# Substitutions in a minibinder against an invasion associated locus B family protein

The starting design is an 89-residue minibinder that sits with one strand, and the loop leading into it, against the strands of its target, an invasion associated locus B family protein from Rhodospirillales.

Target sequence: MRTAFLAAMLAVSVATPAVADDTKRLVAVGAWEAYAYTDQTGKVCYAAARADRTVGGERERQGTAVAVSHRPKSPGEVSIMAPYGLKKDSDAELQLGAMKHSFVPKGTVAWAKDAKADPAILAQMLKGREVTVKAVPAKGQPITDTVPLRGFPEALAAIDKACGVKR

Starting design: MTPYYRDDDLDEELTPDEIREVVDAARARGITVRVVEVEDDDDPAFAVVFLDPSGFIQRQYFVPVPDPDADLDEVGEEIAALLGVEYVR

All structures and binding effects described here are computed, and none is measured.

On that central strand, binder Phe56 lies among target residues including Tyr35, Ala48 and Met81, while binder Ile57 rests on target Met81 and Val109. Further along, binder Gln60 hydrogen bonds to target Lys106 and Thr108, and binder Phe62 covers target Lys106 and Gly107. To one side, binder Glu37 and Asp73 form salt bridges with target Lys139, as does binder Glu39 with target Lys87.

Each mutant is built on and compared with the reference, meaning the best design so far.

## 1. Q58H

Binder Gln58, on the central strand, only grazes target Thr23. Histidine here is predicted to leave binding about the same, so the starting design remains the reference.

The binder shifts, and its His58 brushes target Tyr46. Neither polar side chain is much engaged in these poses, which may explain the tolerance.

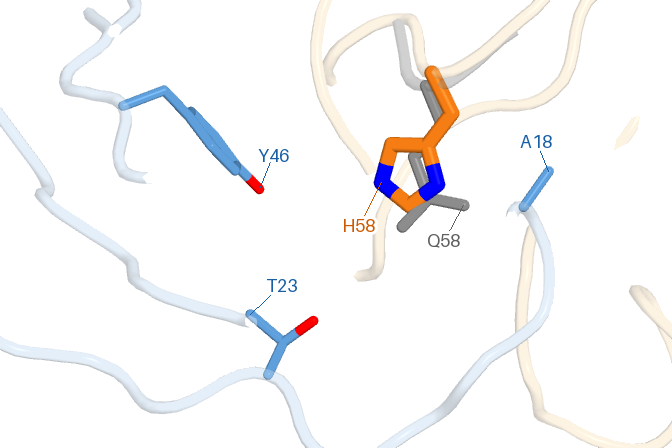
Q58H, with the old side chain in gray, the new one in orange, and target Ala18, Thr23 and Tyr46 in blue. These views use one predicted model apiece and draw its polar contacts as dashes; the text counts only contacts that most of the models share.

## 2. P3F and L10F

Both positions lie in binder loops: Pro3 rests against target Tyr46, and Leu10 has no lasting target contact. Together the substitutions are predicted to improve binding, and both carry forward.

Binder Phe10 now lies against target Gln40 and Thr41, whereas binder Phe3 finds no steady partner. In the shifted pose, binder Arg29 pairs with target Asp22 and binder Gln58 hydrogen bonds to target Thr23, although binder Tyr4 leaves target Trp111. The broad ring at position 10 plausibly suits the target loop, but this mutant cannot separate the two substitutions.

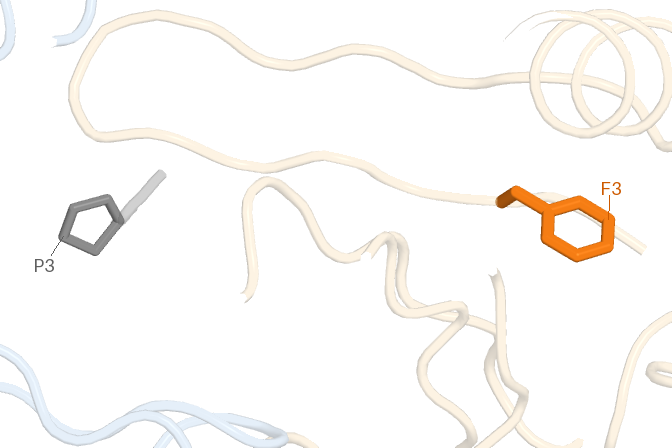
P3F, with the old binder laid onto the new pose and no target residue close enough to draw.

## 3. A26L

Ala26, in the binder's first helix, makes no steady contact with the target. Leucine is predicted to impair binding and is not kept.

Binder Leu26 reaches target Pro17, but the pose moves. Binder Arg29 trades target Asp22 for Asp21, and binder Glu39 stops packing against target Lys87. The added hydrophobic contact apparently does not pay for the rearrangement.

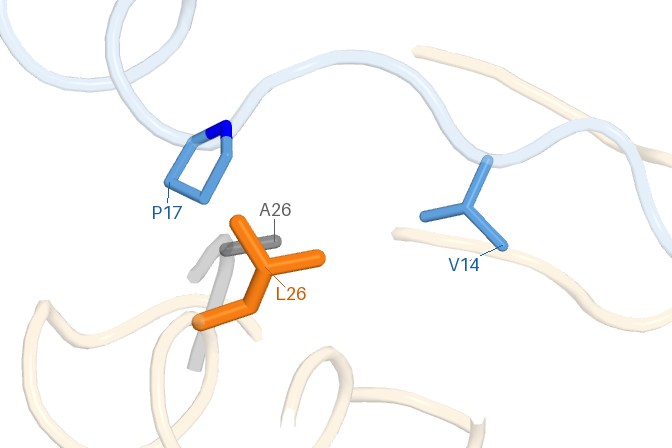
A26L, shown with target Val14 and Pro17.

## 4. I57W and Q60D

On the central strand, binder Ile57 sits against target Met81 and Val109. Binder Gln60 hydrogen bonds to the backbone of target Lys106 and Thr108, and to the latter's side chain. This pair is predicted to impair binding severely, and the reference stands.

No reliable pose emerges, so new contacts cannot be assigned. Tryptophan may be too bulky, and aspartate is shorter than glutamine and lacks its hydrogen bond donor. Either or both could be responsible.

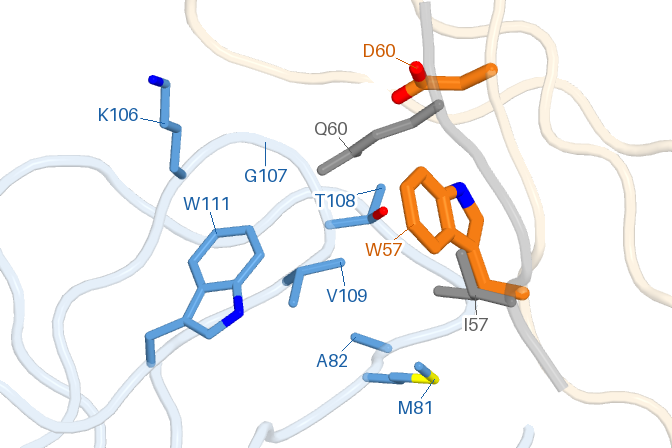
I57W and Q60D, shown with target residues including Met81, Lys106, Thr108 and Val109.

## 5. D7A and F10L

Asp7, on the binder's first strand, lightly touches target Thr41 and Arg71, while binder Phe10 leans on target Gln40 and Thr41. The substitutions are predicted to impair binding, so neither is retained.

Binder Ala7 has no steady contact, and the restored Leu10 only skims the target loop. This fits a useful role for the aromatic ring, though the loss of aspartate and the shift in pose may also contribute.

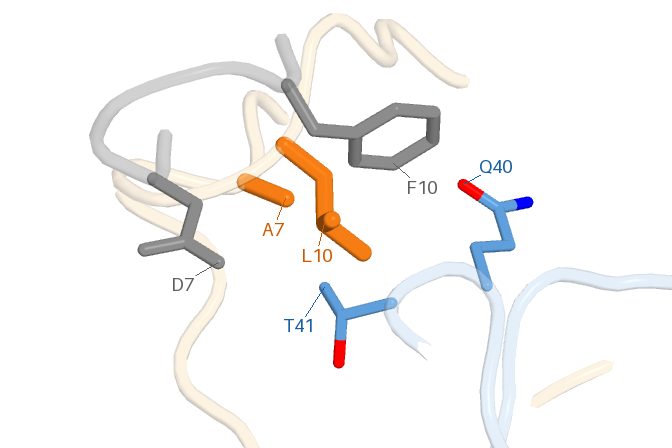
D7A and F10L with target Gln40 and Thr41, the old binder laid onto the new pose.

## 6. I57F and Q60L

These substitutions again replace binder Ile57, which meets target Met81 and Val109, and binder Gln60, which bonds to target Lys106 and Thr108. The prediction is that they greatly impair binding, and both are dropped.

The binder cannot be placed with confidence. Leucine cannot make glutamine's side-chain hydrogen bonds, and a rigid ring may fit poorly where isoleucine sat, but the share of each is unknown.

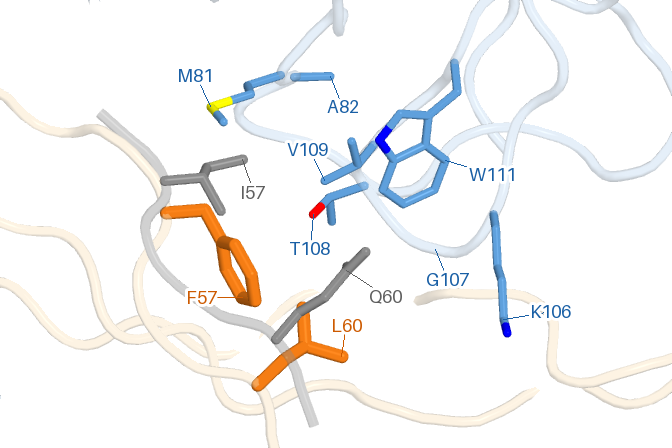
I57F and Q60L, shown with target residues including Met81, Lys106, Thr108 and Val109.

## 7. I57W

Here binder Ile57, the partner of target Met81 and Val109, changes alone. Tryptophan by itself is predicted to impair binding severely, leaving the reference unchanged.

Binder Trp57 keeps target Met81 but meets Ala82 and Pro83 in place of Val109. The binder moves, separating its Phe10 from target Gln40 and breaking the salt bridge from its Arg29 to target Asp22. This hydrophobic patch seems to suit a compact side chain, with a large ring pushing the binder out of position.

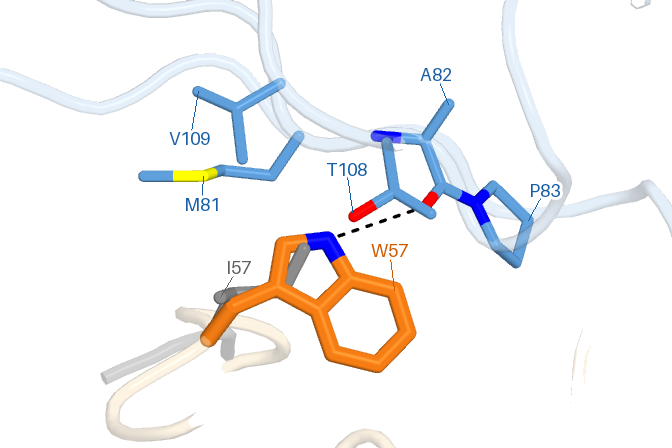
I57W, shown with target Met81, Ala82, Pro83, Thr108 and Val109.

## 8. Y4R

In the reference, binder loop residue Tyr4 has no lasting contact with the target. Arginine is predicted to improve binding, and this mutant becomes the reference.

Binder Arg4 has no steady partner either. As the pose shifts, binder Asp8 replaces binder Asp40 in a salt bridge with target Lys106, and binder Arg59 loses its bridge to target Asp39. The effect appears indirect, and the contacts do not clearly explain it.

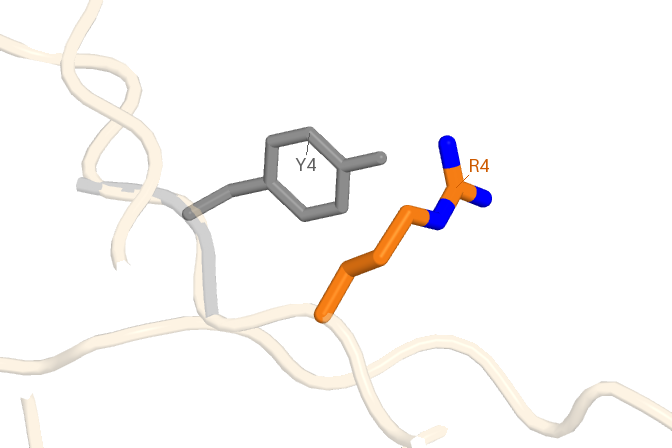
Y4R, with the old binder superimposed on the new pose and no target residue near enough to draw.

## 9. R29M and P53T

Arg29, in the binder's first helix, lies against target Ala20 and hydrogen bonds to its backbone. Binder Pro53, in the loop before the central strand, bonds through its own backbone to target Arg50. Changing both is predicted to impair binding greatly, and the mutant is set aside.

Binder Met29 only brushes target Val19, Ala20 and Asp21, and binder Thr53 holds no steady contact. The salt bridge from binder Asp8 to target Lys106 also disappears. Methionine's inability to donate arginine's hydrogen bond may matter, but neither substitution is tested alone.

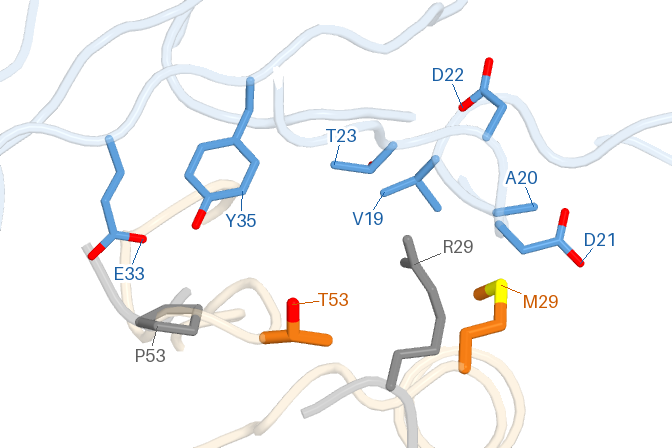
R29M and P53T, shown with target residues including Val19, Ala20, Asp21, Glu33 and Tyr35.

## 10. R59Y

Binder Arg59, on the central strand, makes only glancing contact with target Leu6 and Ala7. Tyrosine is predicted to impair binding, so arginine stays.

Binder Tyr59 settles against target Ala18, but the shifted binder loses a hydrogen bond from its Gln60 to target Thr108 and the salt bridge from its Asp8 to target Lys106. Those polar losses probably outweigh the new packing.

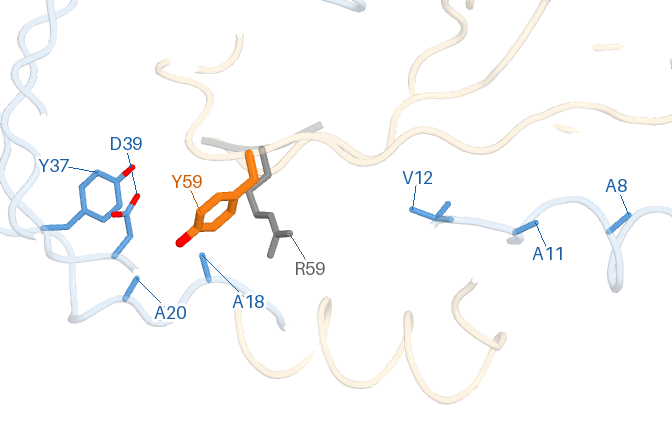
R59Y, shown with target residues including Ala18, Tyr37 and Asp39.

## 11. P53G

Binder Pro53, whose backbone hydrogen bonds to target Arg50, now changes alone. Glycine in this loop is predicted to improve binding and joins the reference.

Binder Gly53 scarcely reaches target Arg50, but the pose adjusts to bring binder Arg29, Phe50 and Arg59 against target Asp21, Val19 and Ala18, respectively. Glycine allows backbone angles that proline forbids, which may let the loop relax and the neighboring strands seat better.

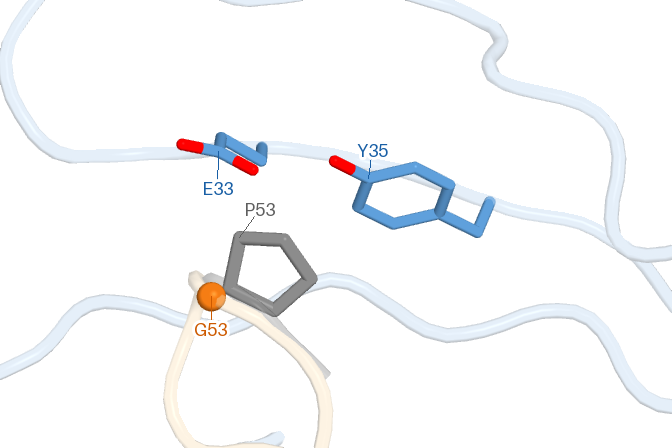
P53G, shown with target Glu33 and Tyr35.

## 12. I57R and R59E

Binder Ile57 rests on target Met81 and Val109. Binder Arg59 now lies along target Ala18 and Val19 and hydrogen bonds to target Gln40. These central strand substitutions are predicted to impair binding severely and are discarded.

Binder Arg57 keeps isoleucine's partners but brings a charge to a nonpolar patch. Binder Glu59 retains target Val19, loses the hydrogen bond and sits near the like charge of target Asp39. Both placements look unfavorable, though their costs cannot be separated.

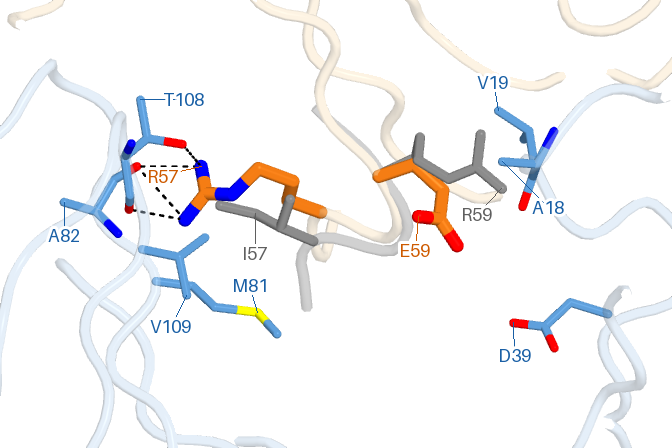
I57R and R59E, shown with target residues including Val19, Asp39, Met81 and Val109.

## 13. E21D

Glu21, in the binder's first helix, has no steady target partner. Shortening it to aspartate is predicted to impair binding, and the reference holds.

Binder Asp21 is likewise unengaged, while binder Arg29 loses its hydrogen bond to the backbone of target Ala20. Aspartate favors helices less than glutamate does, so it may subtly disturb the helix that presents this arginine.

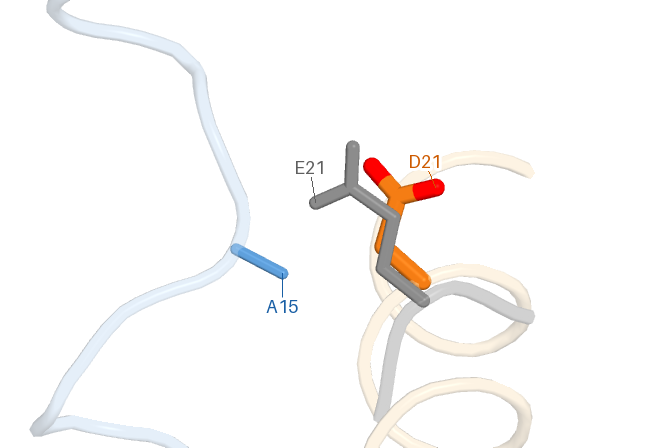
E21D, shown with target Ala15.

## 14. R59L

Binder Arg59 contacts target Ala18 and Val19 and donates a hydrogen bond to target Gln40. Leucine in its place is predicted to impair binding greatly and is not carried forward.

There is no dependable pose to inspect. Leucine is shorter and has no polar tip, which suggests that hydrophobic surface alone cannot replace arginine's reach, charge and hydrogen bonding.

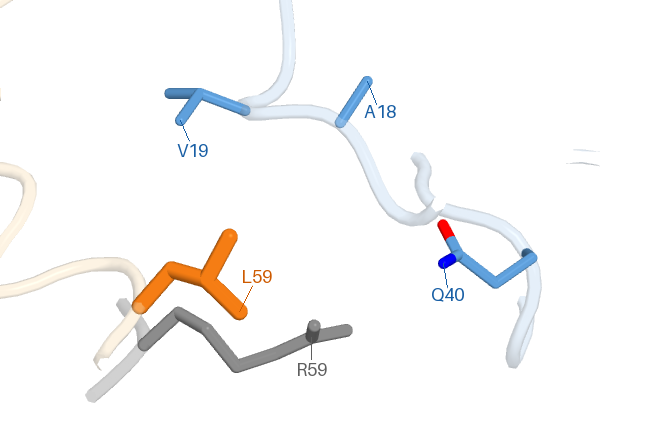
R59L, shown with target Ala18, Val19 and Gln40.

## 15. F56M

Binder Phe56, on the central strand, nestles among target Tyr46, Ala48, Ala67, Ser69 and Met81. A change to methionine is predicted to impair binding severely, so phenylalanine remains.

Binder Met56 still meets target Tyr46 and Met81 but no longer packs against the smaller residues. Binder Phe10, Arg29 and Phe50 lose contacts too. A broad, flat ring probably fills this site in a way that a slender, flexible chain cannot.

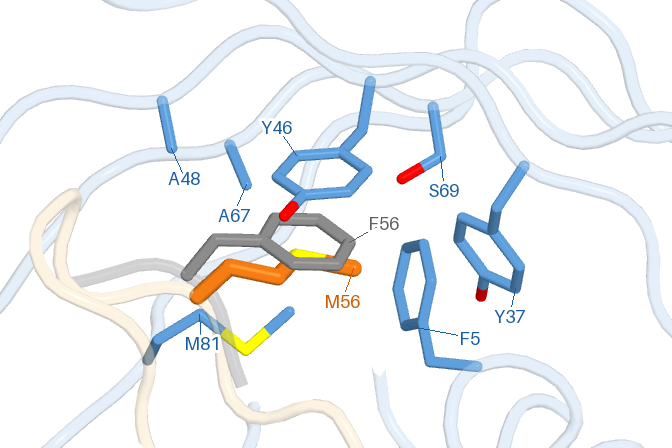
F56M, shown with target residues including Tyr46, Ala48, Ala67, Ser69 and Met81.

## The final design and what the target favors

The best design overall is mutant 11, which carries P3F, Y4R, L10F and P53G. Together these are predicted to improve binding greatly over the start, and the interface is modelled with confidence.

Final design: MTFRYRDDDFDEELTPDEIREVVDAARARGITVRVVEVEDDDDPAFAVVFLDGSGFIQRQYFVPVPDPDADLDEVGEEIAALLGVEYVR

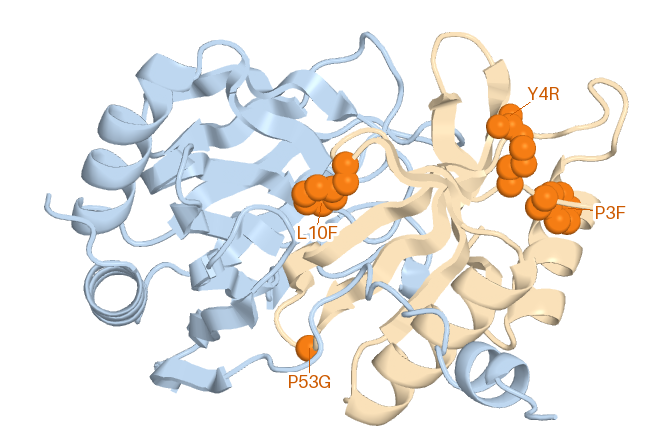
The final complex, with the target in pale blue, the binder in pale orange and side chains that differ from the start as orange spheres.

The predictions favor keeping the binder's central strand intact: an aromatic ring at 56, a compact hydrophobic side chain at 57 for target Met81 and Val109, and arginine at 59 for target Ala18, Val19 and Gln40. Binder Gln60 and Arg29 hydrogen bond to the target backbone and look worth keeping, though neither is changed alone. Binder Phe62 and the acidic residues facing target Lys88, Lys106 and Lys139 also form part of the modelled interface but are untested.

In the binder's loops, the predictions favor glycine at 53, arginine at 4 and probably phenylalanine at 10. They disfavor methionine at 56, tryptophan at 57, tyrosine or leucine at 59, and aspartate at 21 or leucine at 26 in the first helix. Placing a charge on the target's Met81 and Val109 patch, or an acid beside its Asp39, also looks best avoided.